Interviewer: The target is a PilZ domain-containing protein from Oceanospirillales: MIDRDYSEKRGYMRMNMDAPATLKLADGTQKHCTCKDLSAIGMLLETDTAIPLDDTLEVHVPAFSNQFSPLDAEVRVTRVDEPEPGLYHLGVEILQMK

The starting design is an 80-residue minibinder: HSPYSVTFDPEDPKGNLPKILEQIKKYDDEEIRRLGIEHYEAKLKFVEENPDLSADEIMQVARQLVLAVNEDIKKKRAAQ

Predicted structure:
């Protein structure tokens, strides 16, 4: 059955970028990463840290002006790729925006 | 798969805003195009008022444009 994914589900804006960000793992460990892509429902993150599929973590993308808030999100890892040894690309689903 | 993407090039941070506007003007969805132009105008004013912004700060402005447009789209579609 084809859902109504046509004109009424016309999508959202998406941004490709290289934004510095911080991961907060479930054990409280913080790691630097890069946000490569941002959509309405997910992100693509580049990191040197292996994080298992289906794990949840927090992503913080800092703000540089009082006019803007930092992006804080609880996310779940839905895809893990390793394009080079020790470099990971995490596809994540945004569970909650703060 | 979204046709409404923008790409931030860190090698020319201030040049990104005019390029983003040109991309938005080409969107074939009237709602996304109109909201994109509206939010672009607000963000352009902020950048003009703050001439010393770094590349990271200009990227943040572009990111906030995208987030604001998407939030407005979500609200309008939920109100149908």
């Amino acid at each position: 059955m084809i859902d109504r994914d046509y004109s009424e589900k016309r999508g959202y804006m998406r941004m490709n970028m290289d934004a510095p960000a911080t991961l907060k793992l479930a054990d409280g460990t913080q790691k630097h990463c890069t946000c490569k892509d941002l959509s309405a429902i997910g992100m693509l993150l580049e990191t040197d840290t292996a994080i298992p599929l289906d794990d949840t973590l927090e992503v913080h993308v800092p703000a540089f002006s009082n006019q803007f808030s930092p992006l804080d999100a609880e996310v779940r890892v839905t895809r893990v790729d390793e394009p080079e040894p020790g470099l990971y690309h995490l596809g994540v689903e945004i569970l909650q925006m703060k | 798969h979204s046709p409404y993407s923008v790409t931030f090039d860190p090698e020319d941070p201030k040049g990104n805003l005019p390029k983003i506007l040109e991309q938005i003007k080409k969107y074939d969805d009237e709602e996304i195009r109109r909201l994109g132009i509206e939010h672009y105008e607000a963000k352009l004013k902020f950048v003009e008022e703050n001439p010393d912004l770094s590349a990271d700060e200009i990227m943040q402005v572009a990111r906030q444009l995208v987030l604001a447009v998407n939030e407005d789209i979500k609200k309008k579609r939920a109100a149908q």

Where do they meet?

Designer: The binder's strand pairs with target R14 and N16. Its third helix runs across target Y12, M13, M15 and L38 and reaches the loop carrying F64 and F68. All structures here are computed, and each change in binding is a model's prediction of the interface, not a measurement.

Interviewer: What does Q60R do in that third helix?

Designer: Predicted binding is far weaker. The glutamine lies against target A63, F64 and F68 and hydrogen-bonds to the F64 backbone. Arginine keeps only side-on contact with F64, suggesting a poor fit to this loop.

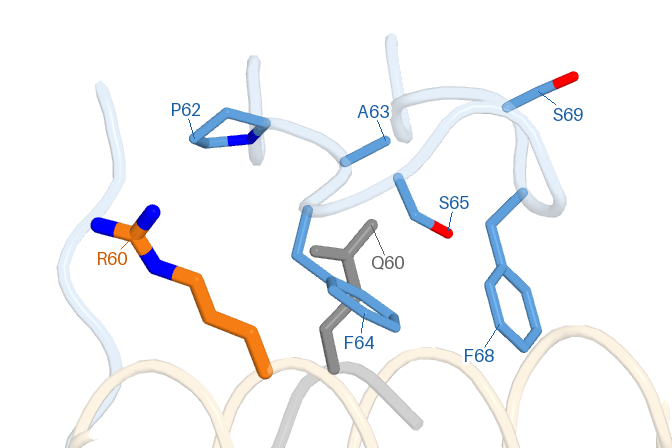
Q60R near target A63, F64 and F68, with the old side chain gray, the new one orange and target residues blue. Dashes in these pictures mark polar contacts in a single prediction; the text follows the consensus of the predictions, so the two can differ.

Interviewer: And Y4W, on the strand?

Designer: It ranks far lower. Tyrosine rests on target Y12 and M13, and its backbone pairs with R14. Tryptophan merely grazes R14, and neighboring binder residues lose contacts too, so the larger ring probably disturbs the strand.

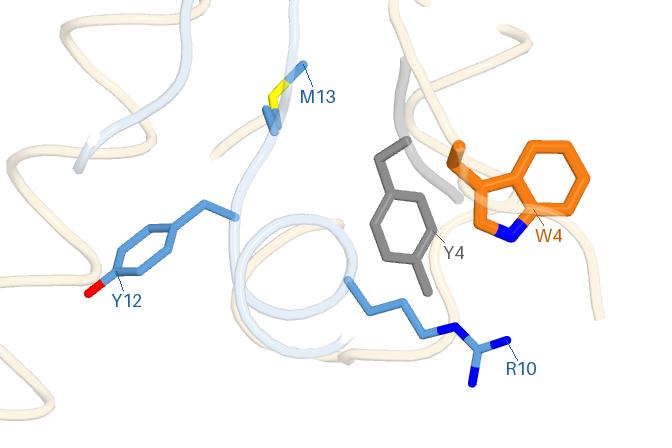
Y4W beside target R10, Y12 and M13.

Interviewer: How about Q64L, in the third helix?

Designer: Computed binding goes down. Leucine trades a hydrogen bond to the target's S69 backbone for nonpolar contact with F68. Contacts also shift around the binder's strand and first helix, so the cause may not be local.

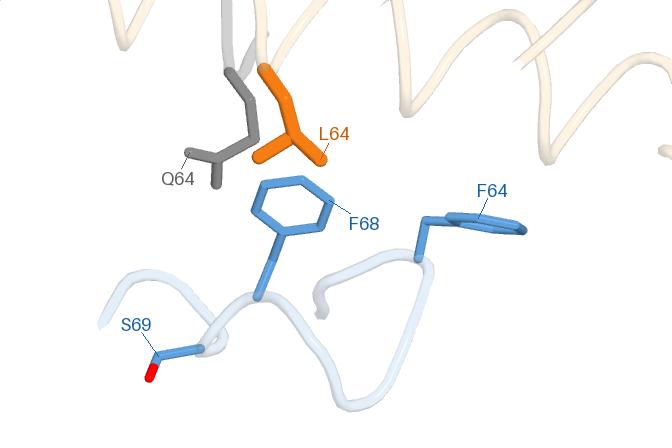
Q64L with target F64, F68 and S69.

Interviewer: What about E57M+Q64I?

Designer: That variant ranks far worse. In the parent, our best design so far, E57 brushes target F64 and Q64 bonds to target S69. With both made hydrophobic, the model cannot place the binder reliably, and neither swap can be singled out.

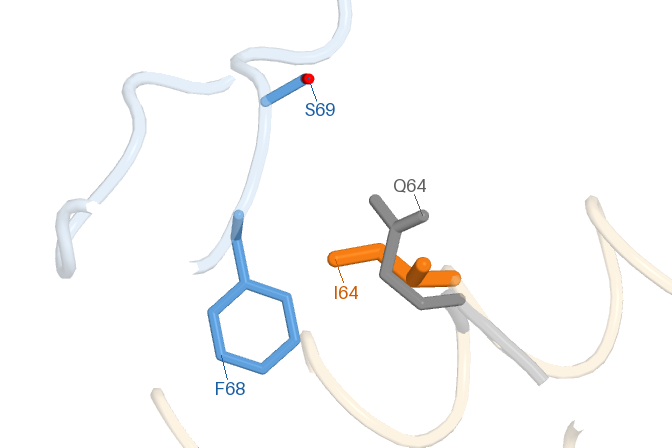
Q64I near target F68 and S69.

Interviewer: And R63M+R77L?

Designer: Predicted binding is about the same. Methionine keeps target M15 and L38 and adds A19, but loses arginine's hydrogen bond to the P62 backbone. Leucine removes a positive charge near target R10 and leans on R10 and Y12, giving up a bond to the G11 backbone. Gains and losses may cancel.

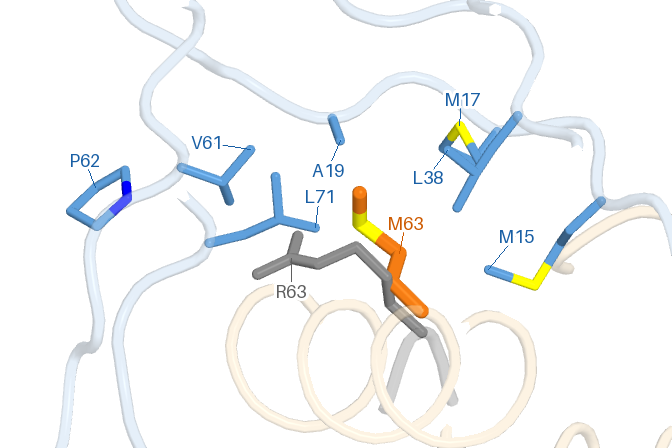
R63M among target M15, A19, L38 and P62.

Interviewer: What happens with N70H, further along that helix?

Designer: Computed binding drops sharply. Asparagine nestles among target Y12, M13 and A40 and hydrogen-bonds to the M13 backbone. Histidine yields no dependable complex, perhaps because its ring is too bulky there.

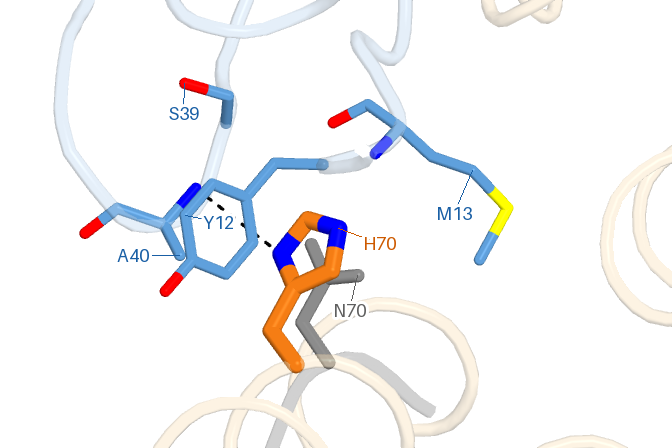
N70H beside target Y12, M13 and A40.

Interviewer: And V6M, on the strand?

Designer: It ranks lower. Methionine preserves valine's backbone bonds to target R14 and N16 and its contact with M15. However, binder I24 and L65 lose target M13, and binder R63 loses target P62. A longer side chain may unsettle the surrounding packing.

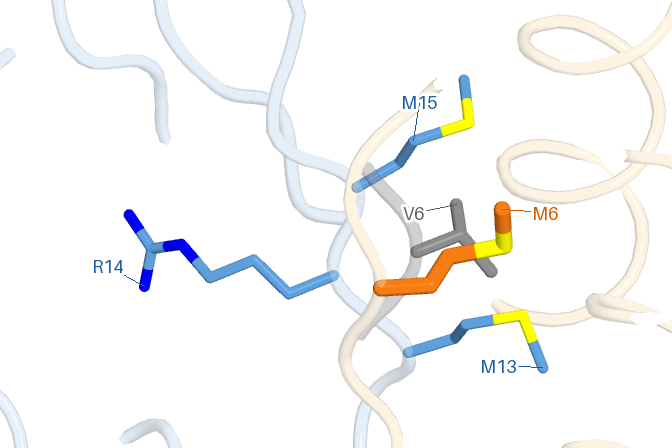
V6M with target M13, R14 and M15.

Interviewer: What does Q23E do in the first helix?

Designer: Predicted binding is stronger, and this variant becomes the parent. Neither side chain touches the target consistently, and binder R63 and Q64 actually lose their hydrogen bonds to it. The contacts don't explain the gain.

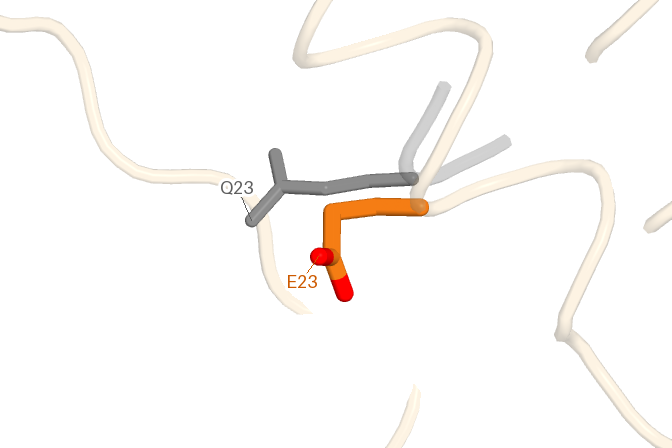
Q23E, with no target residue close enough to draw.

Interviewer: How does V6S+Q60Y fare?

Designer: Far worse in the ranking, with no trustworthy placement of the binder. The parent's V6 pairs with target R14 and N16, while its Q60 bonds to the backbone of target F64 and S69. Either swap could be responsible.

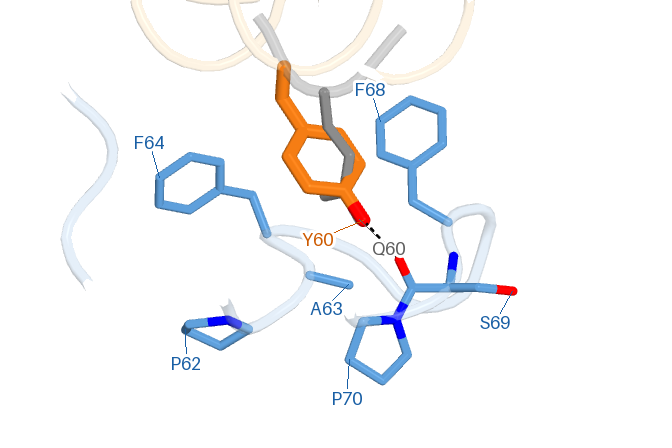
Q60Y near target F64, F68 and S69.

Interviewer: And R63M alone?

Designer: The ranking hardly moves. Arginine contacts target M17 and L38, whereas methionine contacts M15, L38 and V61. This hydrophobic patch apparently accepts either methionine or arginine's aliphatic stem. The parent keeps R63.

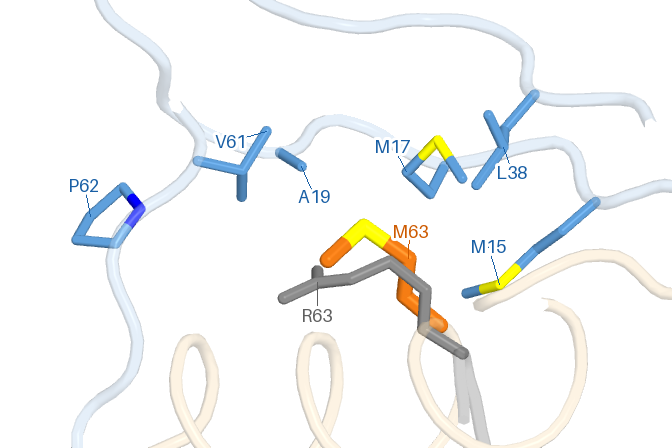
R63M among target M15, M17, L38 and V61.

Interviewer: What about D56E, early in the third helix?

Designer: Computed binding holds steady. Both acids lie against target F64, so the extra methylene seems to add little.

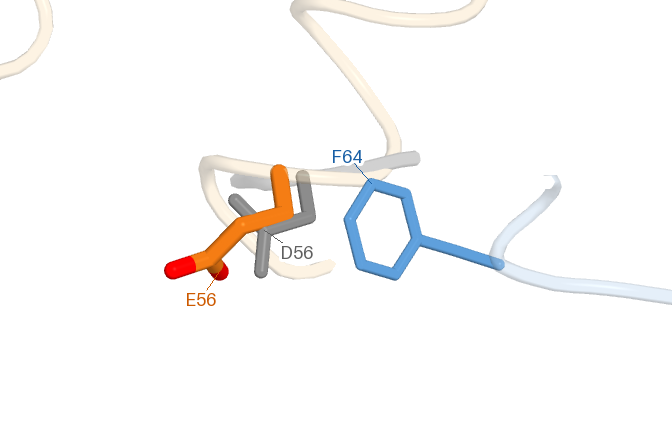
D56E beside target F64.

Interviewer: And I73V, toward its other end?

Designer: It ranks level with the parent. Valine still reaches target Y12, so the smaller branched side chain appears sufficient. Neither this swap nor D56E is kept.

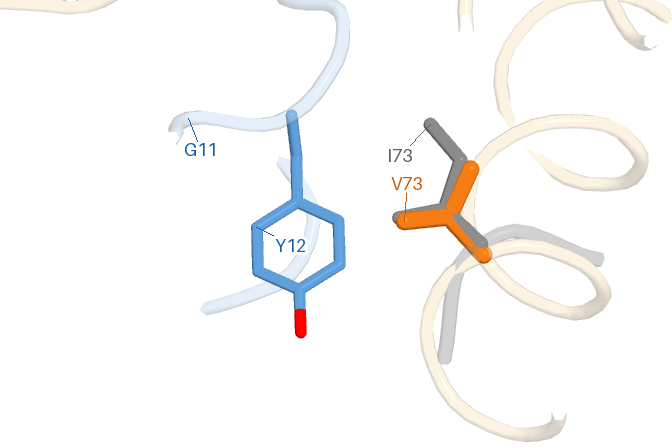
I73V near target G11 and Y12.

Interviewer: What comes of Q60F?

Designer: Predicted binding is much weaker. Phenylalanine retains target A63, F64 and F68 and adds V61, but cannot make glutamine's hydrogen bonds to the F64 and S69 backbone. The binder's strand also loses contacts. As with arginine, the loop seems to miss that neutral amide.

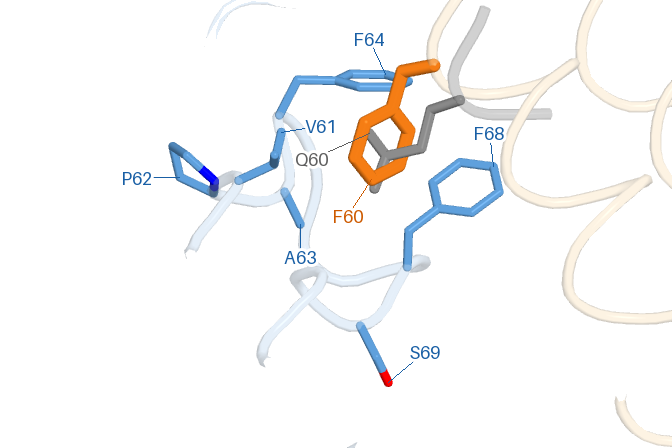
Q60F with target V61, A63, F64 and F68.

Interviewer: And N70D+E71R?

Designer: Computed binding goes up, making this the new parent. Aspartate keeps asparagine's contacts and adds a hydrogen bond to the target's A40 backbone. R71 just skims A40, where glutamate had no lasting contact. Binder E23 also gains target M13, and binder Y27 gains target G11. A compact carboxylate plausibly suits backbone NH groups, but the two swaps' effects cannot be separated.

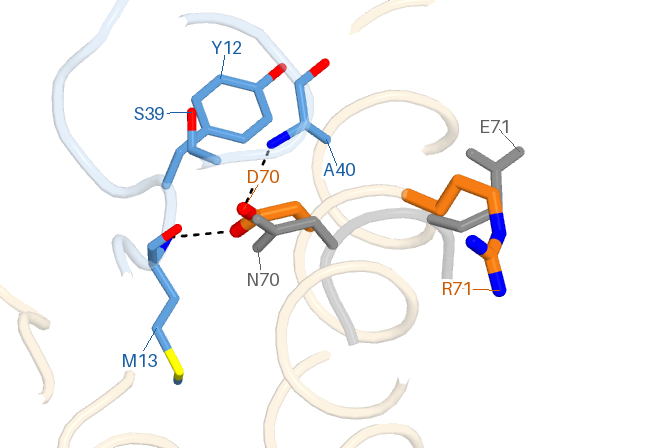
N70D+E71R beside target Y12, M13, S39 and A40.

Interviewer: What about Y27V, in the loop after the first helix?

Designer: Predicted binding is essentially unchanged. Tyrosine hydrogen-bonds to the backbone of target G11 and M13, while valine makes no stable contact. Binder I24 picks up target M13, which may compensate. The parent keeps Y27.

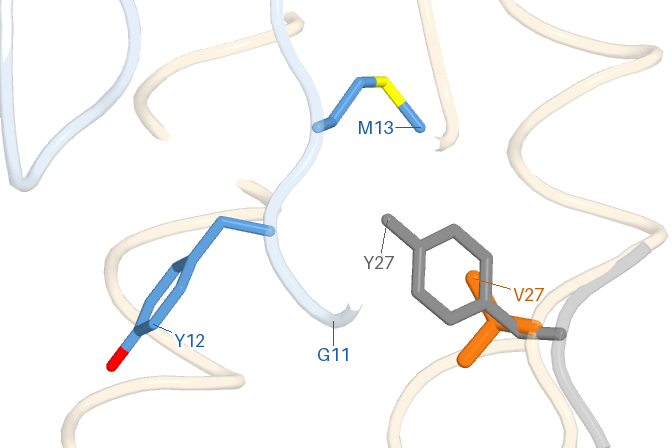
Y27V near target G11, Y12 and M13.

Interviewer: And V6L?

Designer: It ranks worse. Leucine maintains the pairing with target R14 and N16 and adds contact with M13, but binder E23 loses target M13 and binder Y27 loses target G11. Like methionine, it may crowd its neighbors, and it lacks valine's strand-favoring beta branch.

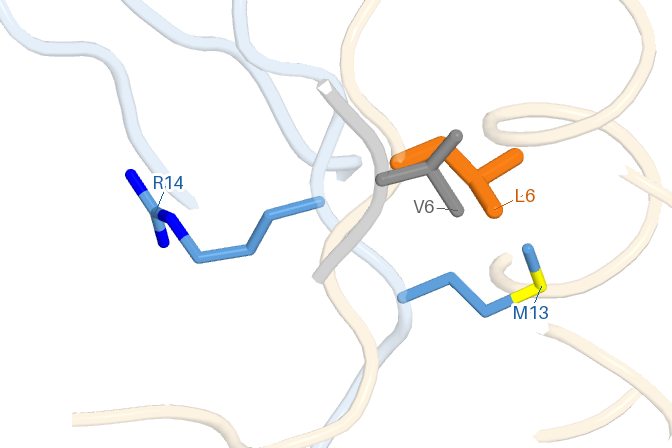
V6L with target M13 and R14.

Interviewer: What does R63M do on this parent?

Designer: Predicted binding is stronger, and the swap is kept. Arginine contacts target M15 and L38, and methionine holds both while adding M17. A flexible, uncharged side chain plausibly suits that greasy patch. Since the swap made no difference earlier, its benefit seems to depend on the surrounding sequence.

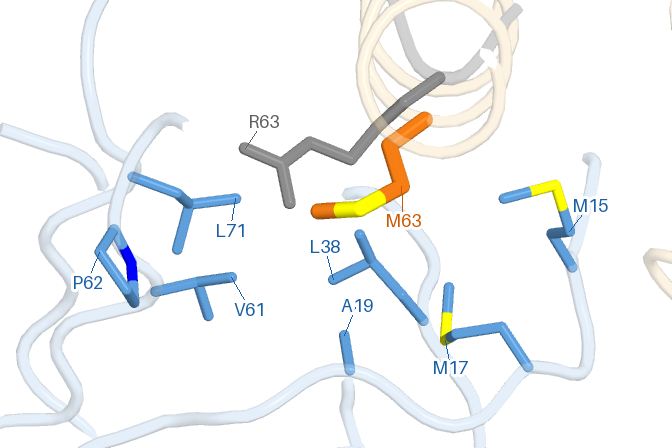
R63M among target M15, M17 and L38.

Interviewer: Which design is best overall?

Designer: That one, carrying Q23E+R63M+N70D+E71R. It ranks far higher than the start, and its predicted interface is confident.

Its sequence is: HSPYSVTFDPEDPKGNLPKILEEIKKYDDEEIRRLGIEHYEAKLKFVEENPDLSADEIMQVAMQLVLAVDRDIKKKRAAQ

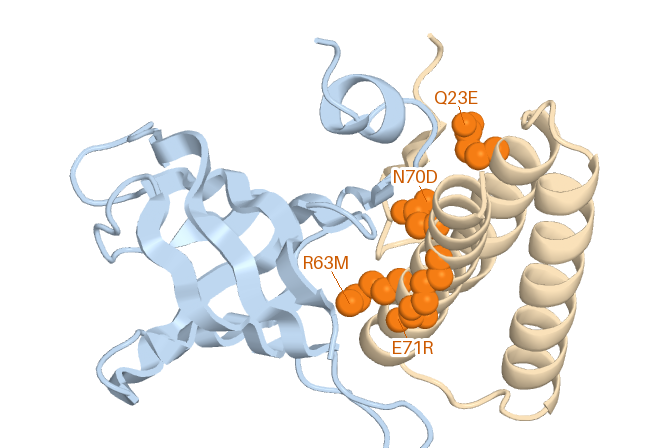
The final complex, with the target pale blue, the binder pale orange and the changed side chains as orange spheres.

Interviewer: So what does this target want from a binder?

Designer: The predictions favor a strand paired with target R14 and N16, with tyrosine at binder position 4 and compact valine at 6. Beside it, they favor a helix offering Q60 to the target's F64 loop, M63 to the hydrophobic patch of M15, M17 and L38, and a small polar residue at 70 to the M13 and A40 backbone. The best design uses aspartate there, together with R71, and has glutamate at 23 for unclear reasons.

Binder positions 27, 56 and 73 tolerate the swaps tried. The predictions argue against larger side chains at 4, 6 and 70, against replacing Q60 with arginine or an aromatic ring, and against trading Q64 for a branched hydrophobic residue.